# Nanobody variants against a Cellvibrionaceae DNA methyltransferase

The target is a DNA methyltransferase from Cellvibrionaceae.

Target sequence: MTLPSSLAPFSQRVITLLQSVPYGRVATYGAIAAAAGSPRAARQVVRLLHACSDKYQLPWHRIVNRDGEIVLSDEASRWRQARLLEAEGVSVDARGRVDLPRFGWQPPG

Starting nanobody, numbered sequentially along the chain: QLQLVESGGGLVQAGGSMRLSCAASRNIRIYPVGWHRQAPGKQRELVAKILATFTDYADSVKGRFTISRDNTKNTVYLQMNSLKVEDTAVYYCAAETFFGKRTYWGQGTQVTVSS

In silico complex, binder last:
Amino acid sequence: MTLPSSLAPFSQRVITLLQSVPYGRVATYGAIAAAAGSPRAARQVVRLLHACSDKYQLPWHRIVNRDGEIVLSDEASRWRQARLLEAEGVSVDARGRVDLPRFGWQPPG
Amino acid sequence: QLQLVESGGGLVQAGGSMRLSCAASRNIRIYPVGWHRQAPGKQRELVAKILATFTDYADSVKGRFTISRDNTKNTVYLQMNSLKVEDTAVYYCAAETFFGKRTYWGQGTQVTVSS
């Protein structure tokens, strides 16, 4: 996949890292931000997922918060995320949480 | 932009079978994809839906229709068996985006079931 050169360097790193999250694993917004070089920029990772997931076919369903929670704003999207994770063998509990010790993936860098 | 192209429609006798294909211009693995149909003078209705390995069907087609997906070809299929005259409709493929903000529709393919 080729990213436009007009994309900010941080955004390019985030998109590349997001595309690297393996099947059957999850990463946190904060871990992606840290690996991209700005450990306090988890909100920017969220913004990039909202703006770019369709365009760059990002595995948005593999990203959860620091507590392992699915935090999408509407119930239909939370249901879709849970279904996609379960299809990859990632257990999602009744509260919408993923066991990070078991399924967490630490981005390189 | 995601583009969807349906194919496989045509004329078939009641009791027959037909397979529809929905080819996507890009990877649709994580999108909910559905087949909808619209008979003349009727509202468009959901027929079958697939997300990952999970499927759901309208009651009127359960046991007769099967939705499936081939991720290597970016294609979703609708296998239609035991066709009835009331299955006559234009069949549309639809994919829903992140958060359901947008639905992409194909152009439709006509299925005509003759008695």

Every structure and outcome here is a prediction, and none rests on a measurement.

## F54R

The F54R mutant is predicted to bind the target about as well as the starting design. In CDR2, the binder's F54 rests against target R83. The arginine leans on target W79 instead and brings its positive charge close to that of R83. The new contact may offset the lost one and the repulsion. The starting design remains the incumbent.

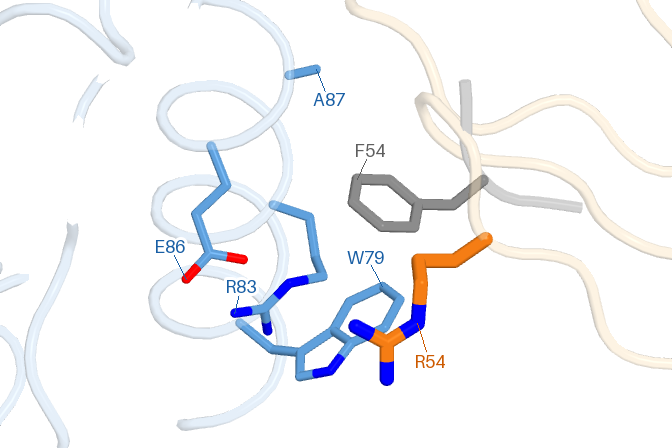
F54R beside target W79, R83, E86 and A87, with the old side chain gray, the new one orange and the target's residues blue. Dashes in these pictures mark polar contacts in a single prediction; a bond that most other predictions lack is treated as absent in the text.

## R26Y

Were the binder to take on R26Y, the expected result would be essentially unchanged binding. R26, in CDR1, hydrogen-bonds to the backbone of target D54 and K55 and lies against Q57. Tyrosine keeps only the Q57 contact. Elsewhere, binder T97 replaces Y31 as a hydrogen-bond partner of target D54, and binder F98 loses touch with target H50. The arginine's hydrogen bonds therefore seem replaceable. The change is not kept.

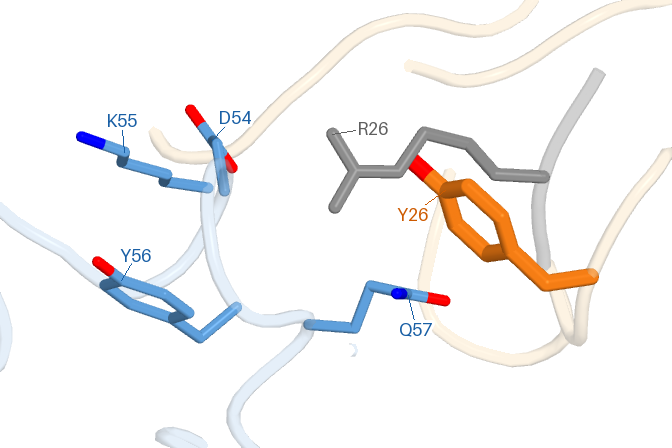
R26Y with target D54, K55, Y56 and Q57.

## N27Y/F98T

Computed for N27Y/F98T: weaker binding than the incumbent's. The binder's N27, in CDR1, only grazes target Q57, whereas F98, in CDR3, nestles among target L49, H50, S53 and W60. The mutant cannot be placed reliably on the target, so its contacts are unknown. A small, polar, branched threonine may suit that partly aromatic patch poorly, but its effect cannot be separated from that of N27Y. Both changes are dropped.

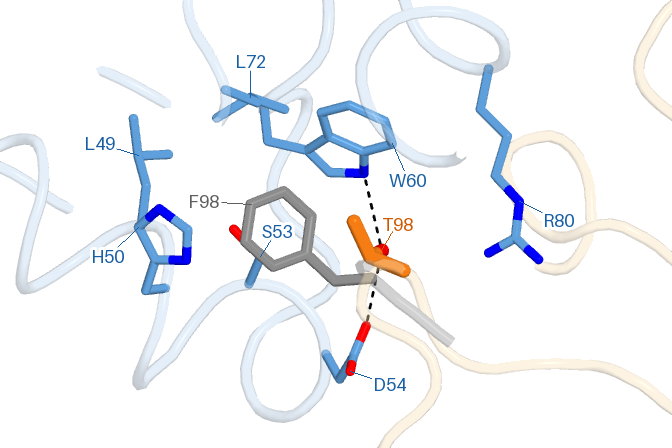
F98T among target L49, H50, S53, D54, W60, L72 and R80.

## E96Y

Compared with the incumbent, E96Y produces looser predicted binding. The binder's E96, in CDR3, forms a salt bridge with target R80. Tyrosine removes the negative charge and adds a bulky ring. The mutant's position on the target is uncertain, but losing the partner charge for R80 is a plausible cause. E96 stays.

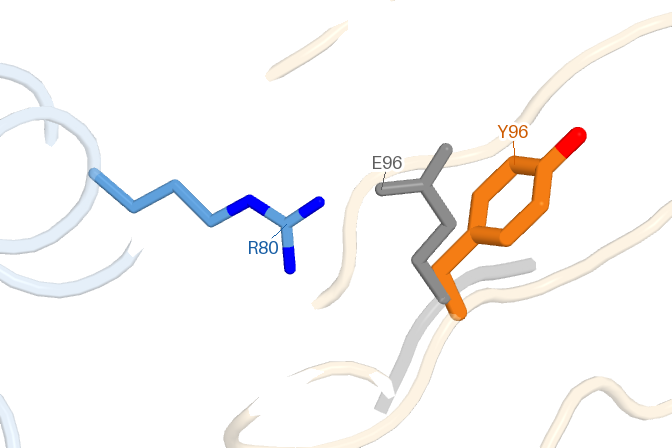
E96Y beside target R80.

## P32W

The P32W mutant is modelled as a worse binder than the incumbent. P32, in CDR1, sits against target R80, the same arginine that pairs with binder E96. No dependable arrangement emerges for the tryptophan mutant. Its large ring system may crowd R80 and the neighboring helix residues, where a compact proline fits. The incumbent stands.

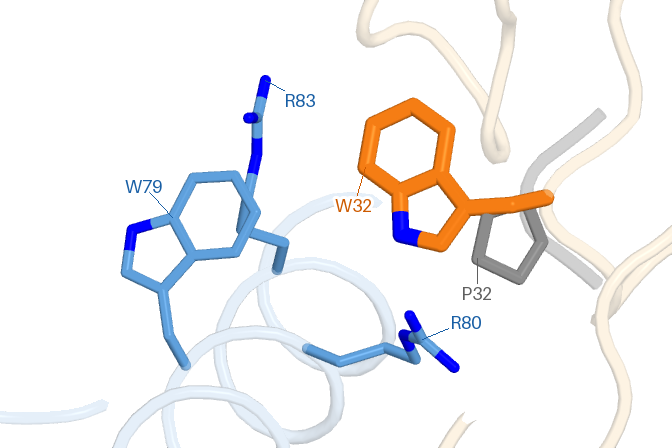
P32W with target W79, R80 and R83.

## Y31V

With Y31V, the binder would be expected to bind much as before. Y31, in CDR1, hydrogen-bonds to target D54, while the shorter, nonpolar valine makes no lasting contact with the target. Binder F98 picks up target D54 and loses H50, and binder R26 gives up its hydrogen bond to the target K55 backbone. The tyrosine's hydrogen bond appears dispensable here, but valine offers no advantage and is not adopted.

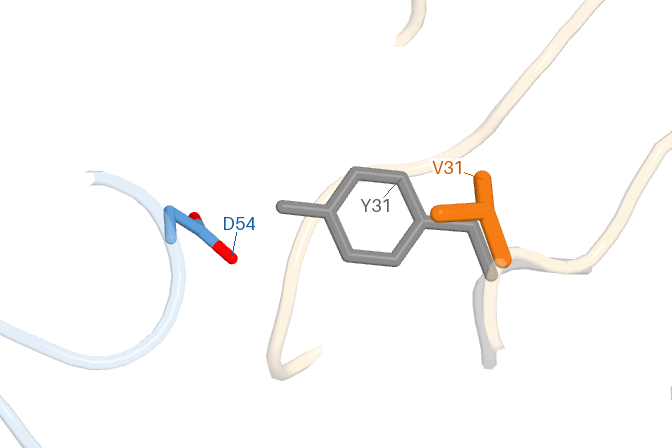
Y31V near target D54.

## F98W

For F98W, the computed result is weaker binding. The binder's F98 contacts target L49, H50, S53 and W60, and where the tryptophan would lie is unresolved. Because this change comes alone and preserves aromatic character, it suggests that the site has little room for a larger ring. The change is set aside.

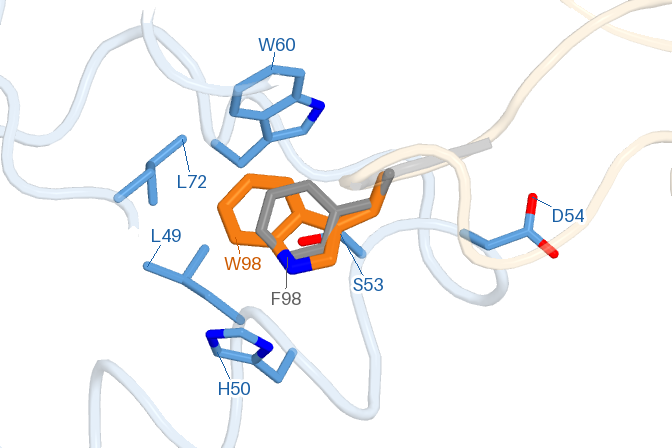
F98W among target L49, H50, S53, D54, W60 and L72.

## Y31F

Y31F loosens predicted binding relative to the incumbent. Phenylalanine lacks the hydroxyl through which binder Y31 bonds to target D54, and the mutant has no well-defined placement. The missing bond is not a sufficient explanation, since valine also loses it at no apparent cost. A nonpolar ring beside the aspartate might be worse than an empty space, but the contacts do not settle this. Y31 stays.

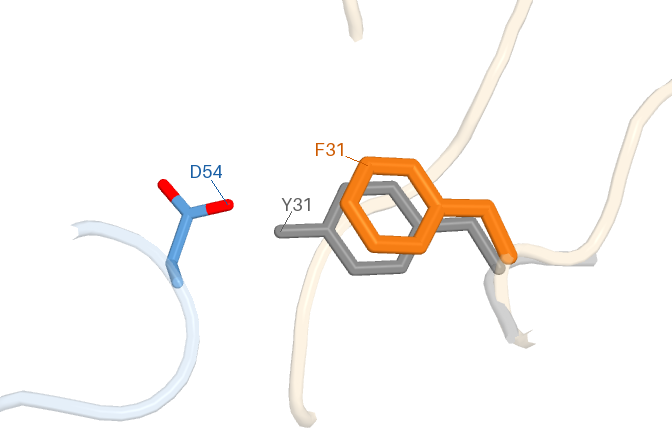
Y31F near target D54.

## I30L

The I30L mutant is predicted to be a better binder than the incumbent. In CDR1, I30 touches target W60, H61 and L84. Leucine retains H61 and L84 but leaves W60. Binder R26 also loses its bond to the target K55 backbone, and binder F98 its contact with target H50.

These losses do not explain the gain. Leucine branches farther from the backbone than isoleucine, which may let the loop sit more comfortably against this surface. I30L is carried forward in the new incumbent.

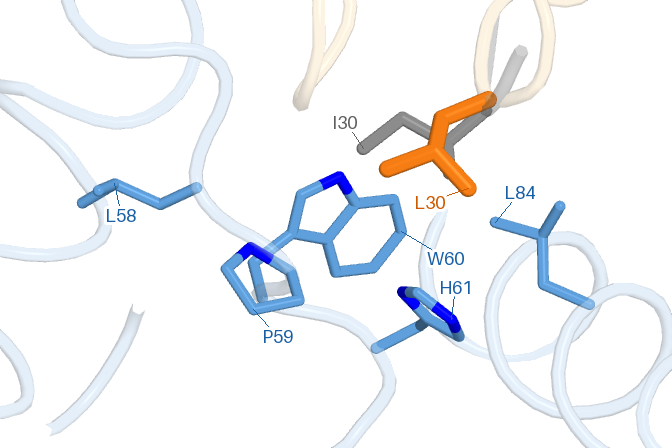
I30L with target L58, P59, W60, H61 and L84.

## L30F/Y31F

Were the binder to take on L30F/Y31F, the predicted result would be a large loss of binding. In the incumbent, L30 lies against target H61 and L84, and Y31 bonds to target D54. The mutant's own contacts cannot be assigned with confidence. Y31F is unfavorable alone in the starting design, and the steeper drop here hints that a rigid ring at position 30 also fits badly, although L30F is not tested alone. Neither change is kept.

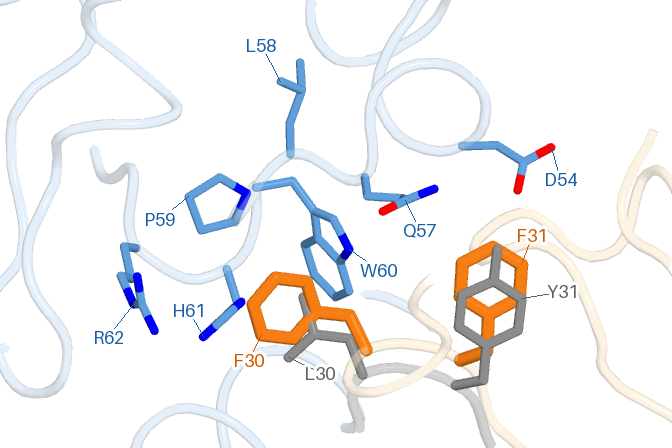
L30F/Y31F with target D54 and the stretch from Q57 to R62.

## Y31K/F98Y

Computed for Y31K/F98Y: weaker binding to the target. The incumbent's Y31 bonds to target D54, and its F98 rests on target S53 and W60. Lysine could in principle pair with the aspartate, but there is no trustworthy structure of the mutant to show it. The flexible lysine, the added hydroxyl at position 98, or both could be responsible. The incumbent holds.

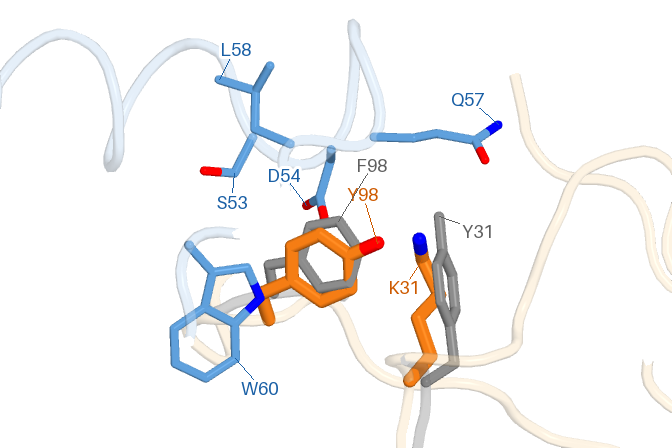
Y31K/F98Y with target S53, D54, Q57, L58 and W60.

## N27R

Set against the incumbent, N27R gives roughly equivalent predicted binding. In this background, binder N27 makes a backbone hydrogen bond to target Q57, and arginine makes the same one. A main-chain contact depends little on the side chain, which probably explains why the extra length and charge are tolerated. N27 is retained.

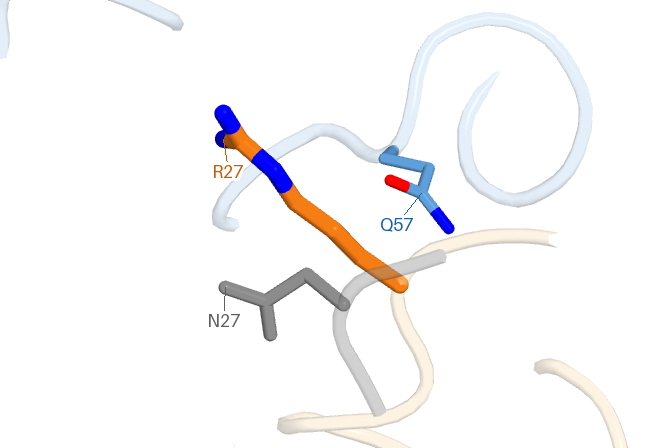
N27R beside target Q57.

## P32Q/F54Y

The P32Q/F54Y mutant is predicted to be a far better binder than the incumbent. Where binder P32 sits against target R80, glutamine only brushes W79 and R80. At binder position 54, tyrosine keeps the phenylalanine's contact with target R83 and adds W79. In CDR3, binder Y104 also comes to rest on target D54.

Tyrosine offers a ring with a polar tip, which plausibly suits a helix face bearing both tryptophan and arginine. It reaches W79 without the charge repulsion seen in F54R. Still, the changes arrive together, so the credit belongs to the pair. Both join I30L in the incumbent.

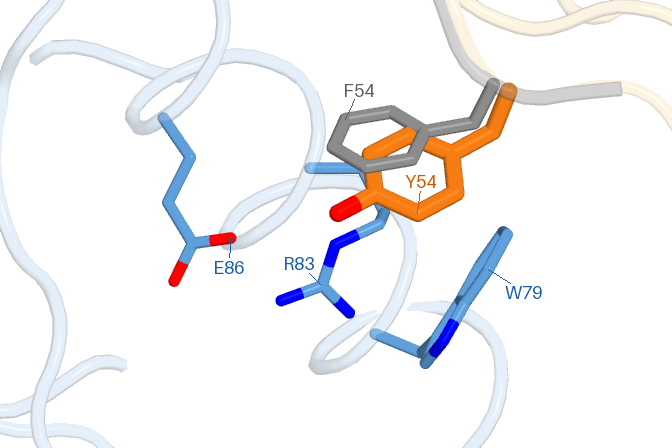
F54Y with target W79, R83 and E86.

## F98P

Were the binder to adopt F98P, the expected result would be improved binding. In the incumbent, F98 now touches target W60 and L72. Proline keeps W60 and exchanges L72 for S53, while binder Q32 settles against target R80. In the mutant, the neighboring binder F99 covers target L49, H50, W60 and L72.

Proline is compact and nonpolar and restricts the backbone, so it may hold CDR3 in a shape that lets F99 fill the patch. That reading fits the poorer result with tryptophan and is compatible with the pairs containing tyrosine or threonine, neither of which constrains a loop as proline does. F98P is carried forward.

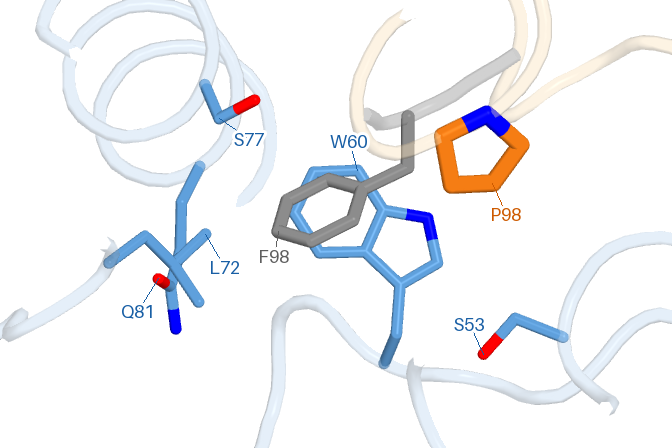
F98P with target S53, W60, L72, S77 and Q81.

## P98F/F99L

For P98F/F99L, computed binding is weaker than the incumbent's. The restored binder F98 keeps the proline's contacts with target S53 and W60 and adds H50. At position 99, leucine holds target H50 and L72 but loses L49 and W60. Farther along CDR3, binder K101 parts from target H50, and Y104 no longer lies against target D54.

Undoing the favorable proline could account for the decline by itself. Leucine's smaller footprint may add to it, but that share is unknown. P98 and F99 stay.

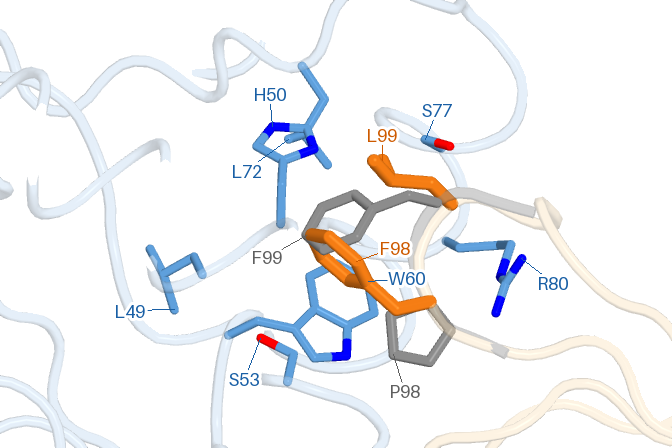
P98F/F99L among target L49, H50, S53, W60, L72, S77 and R80.

## R29E

R29E produces predicted binding about level with the incumbent's. The binder's R29, in CDR1, forms a salt bridge with target E88 but also lies near the positive target R62. Glutamate has neither interaction and only skims target L84. With both charges present on the target, the arginine's attraction and repulsion may roughly cancel. The change is not taken up.

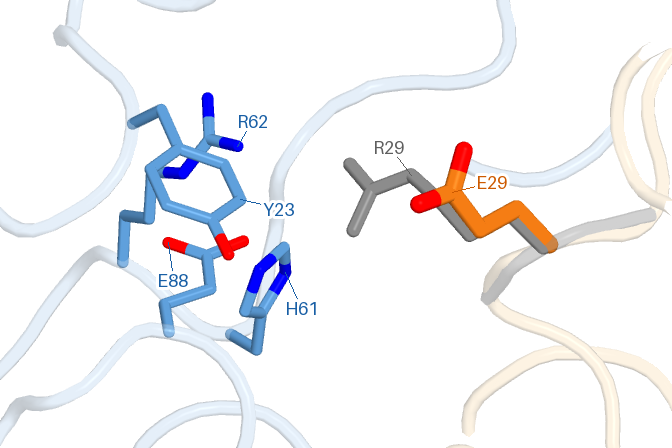
R29E with target Y23, H61, R62 and E88.

## R29I/Q32P

The R29I/Q32P mutant is modelled as about as good a binder as the incumbent. Like glutamate, isoleucine at binder position 29 gives up both the E88 salt bridge and the close approach to R62 on the target, making only glancing contact with L84. Proline at binder position 32 rests on target R80, as glutamine does.

Since position 29 seems tolerant, the result suggests that Q32 is not essential and that F54Y may supply much of the earlier paired gain. Offsetting effects of the two changes remain possible. The incumbent is unchanged.

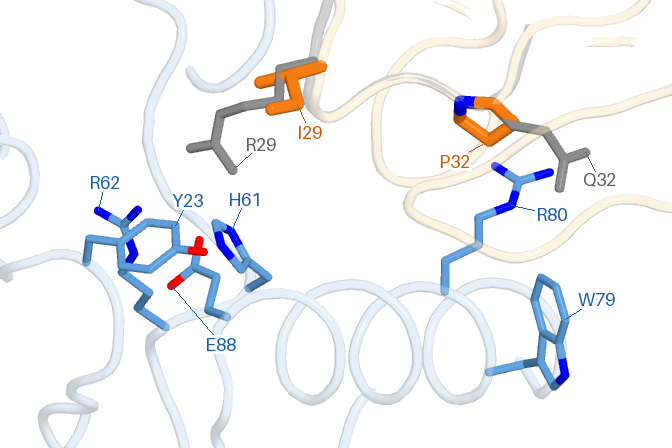
R29I/Q32P with target Y23, H61, R62, W79, R80 and E88.

## The final design: I30L/P32Q/F54Y/F98P

The best design in the series carries I30L/P32Q/F54Y/F98P. It is predicted to bind far better than the starting nanobody, and its interface is modelled with confidence.

Final sequence: QLQLVESGGGLVQAGGSMRLSCAASRNIRLYQVGWHRQAPGKQRELVAKILATYTDYADSVKGRFTISRDNTKNTVYLQMNSLKVEDTAVYYCAAETPFGKRTYWGQGTQVTVSS

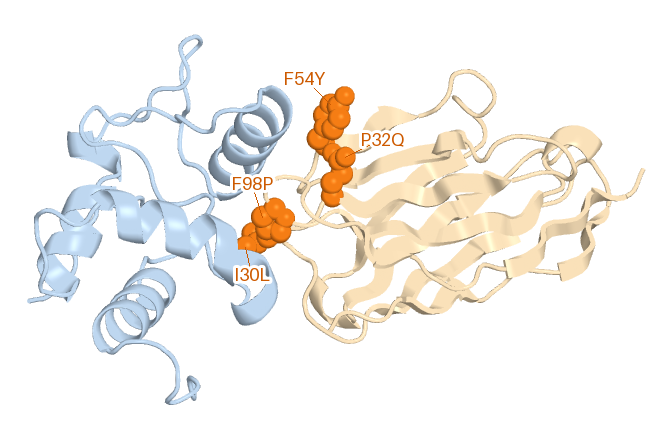
The final complex, with the target pale blue, the binder pale orange and the side chains that differ from the start as orange spheres.

## What the predictions favor

Along the target helix bearing W79, R80, R83 and L84, the predictions favor close packing together with a charge pair. Binder E96 supplies the acid for R80, Y54 lies against W79, and L51, which is never varied, spans this face. Glutamine and proline both appear acceptable at binder position 32. Beside target H61 and L84, binder position 30 does better with leucine than with isoleucine.

At the target patch around L49, H50, S53, W60 and L72, the favored arrangement is proline at binder position 98 followed by the aromatic F99. Target D54 is surrounded by binder R26, Y31, T97 and Y104, although the polar contacts of R26 and Y31 each appear replaceable in the starting design. Binder positions 27 and 29 seem to ask little of their side chains.

The predictions argue against tryptophan at binder position 32 or 98, tyrosine in place of E96, and phenylalanine at 31. Phenylalanine at 30, tyrosine at 27, lysine at 31, threonine or tyrosine at 98 and leucine at 99 deserve caution, though each is seen only in a losing pair. Overall, the modelled target rewards well-fitting side chains more than large ones.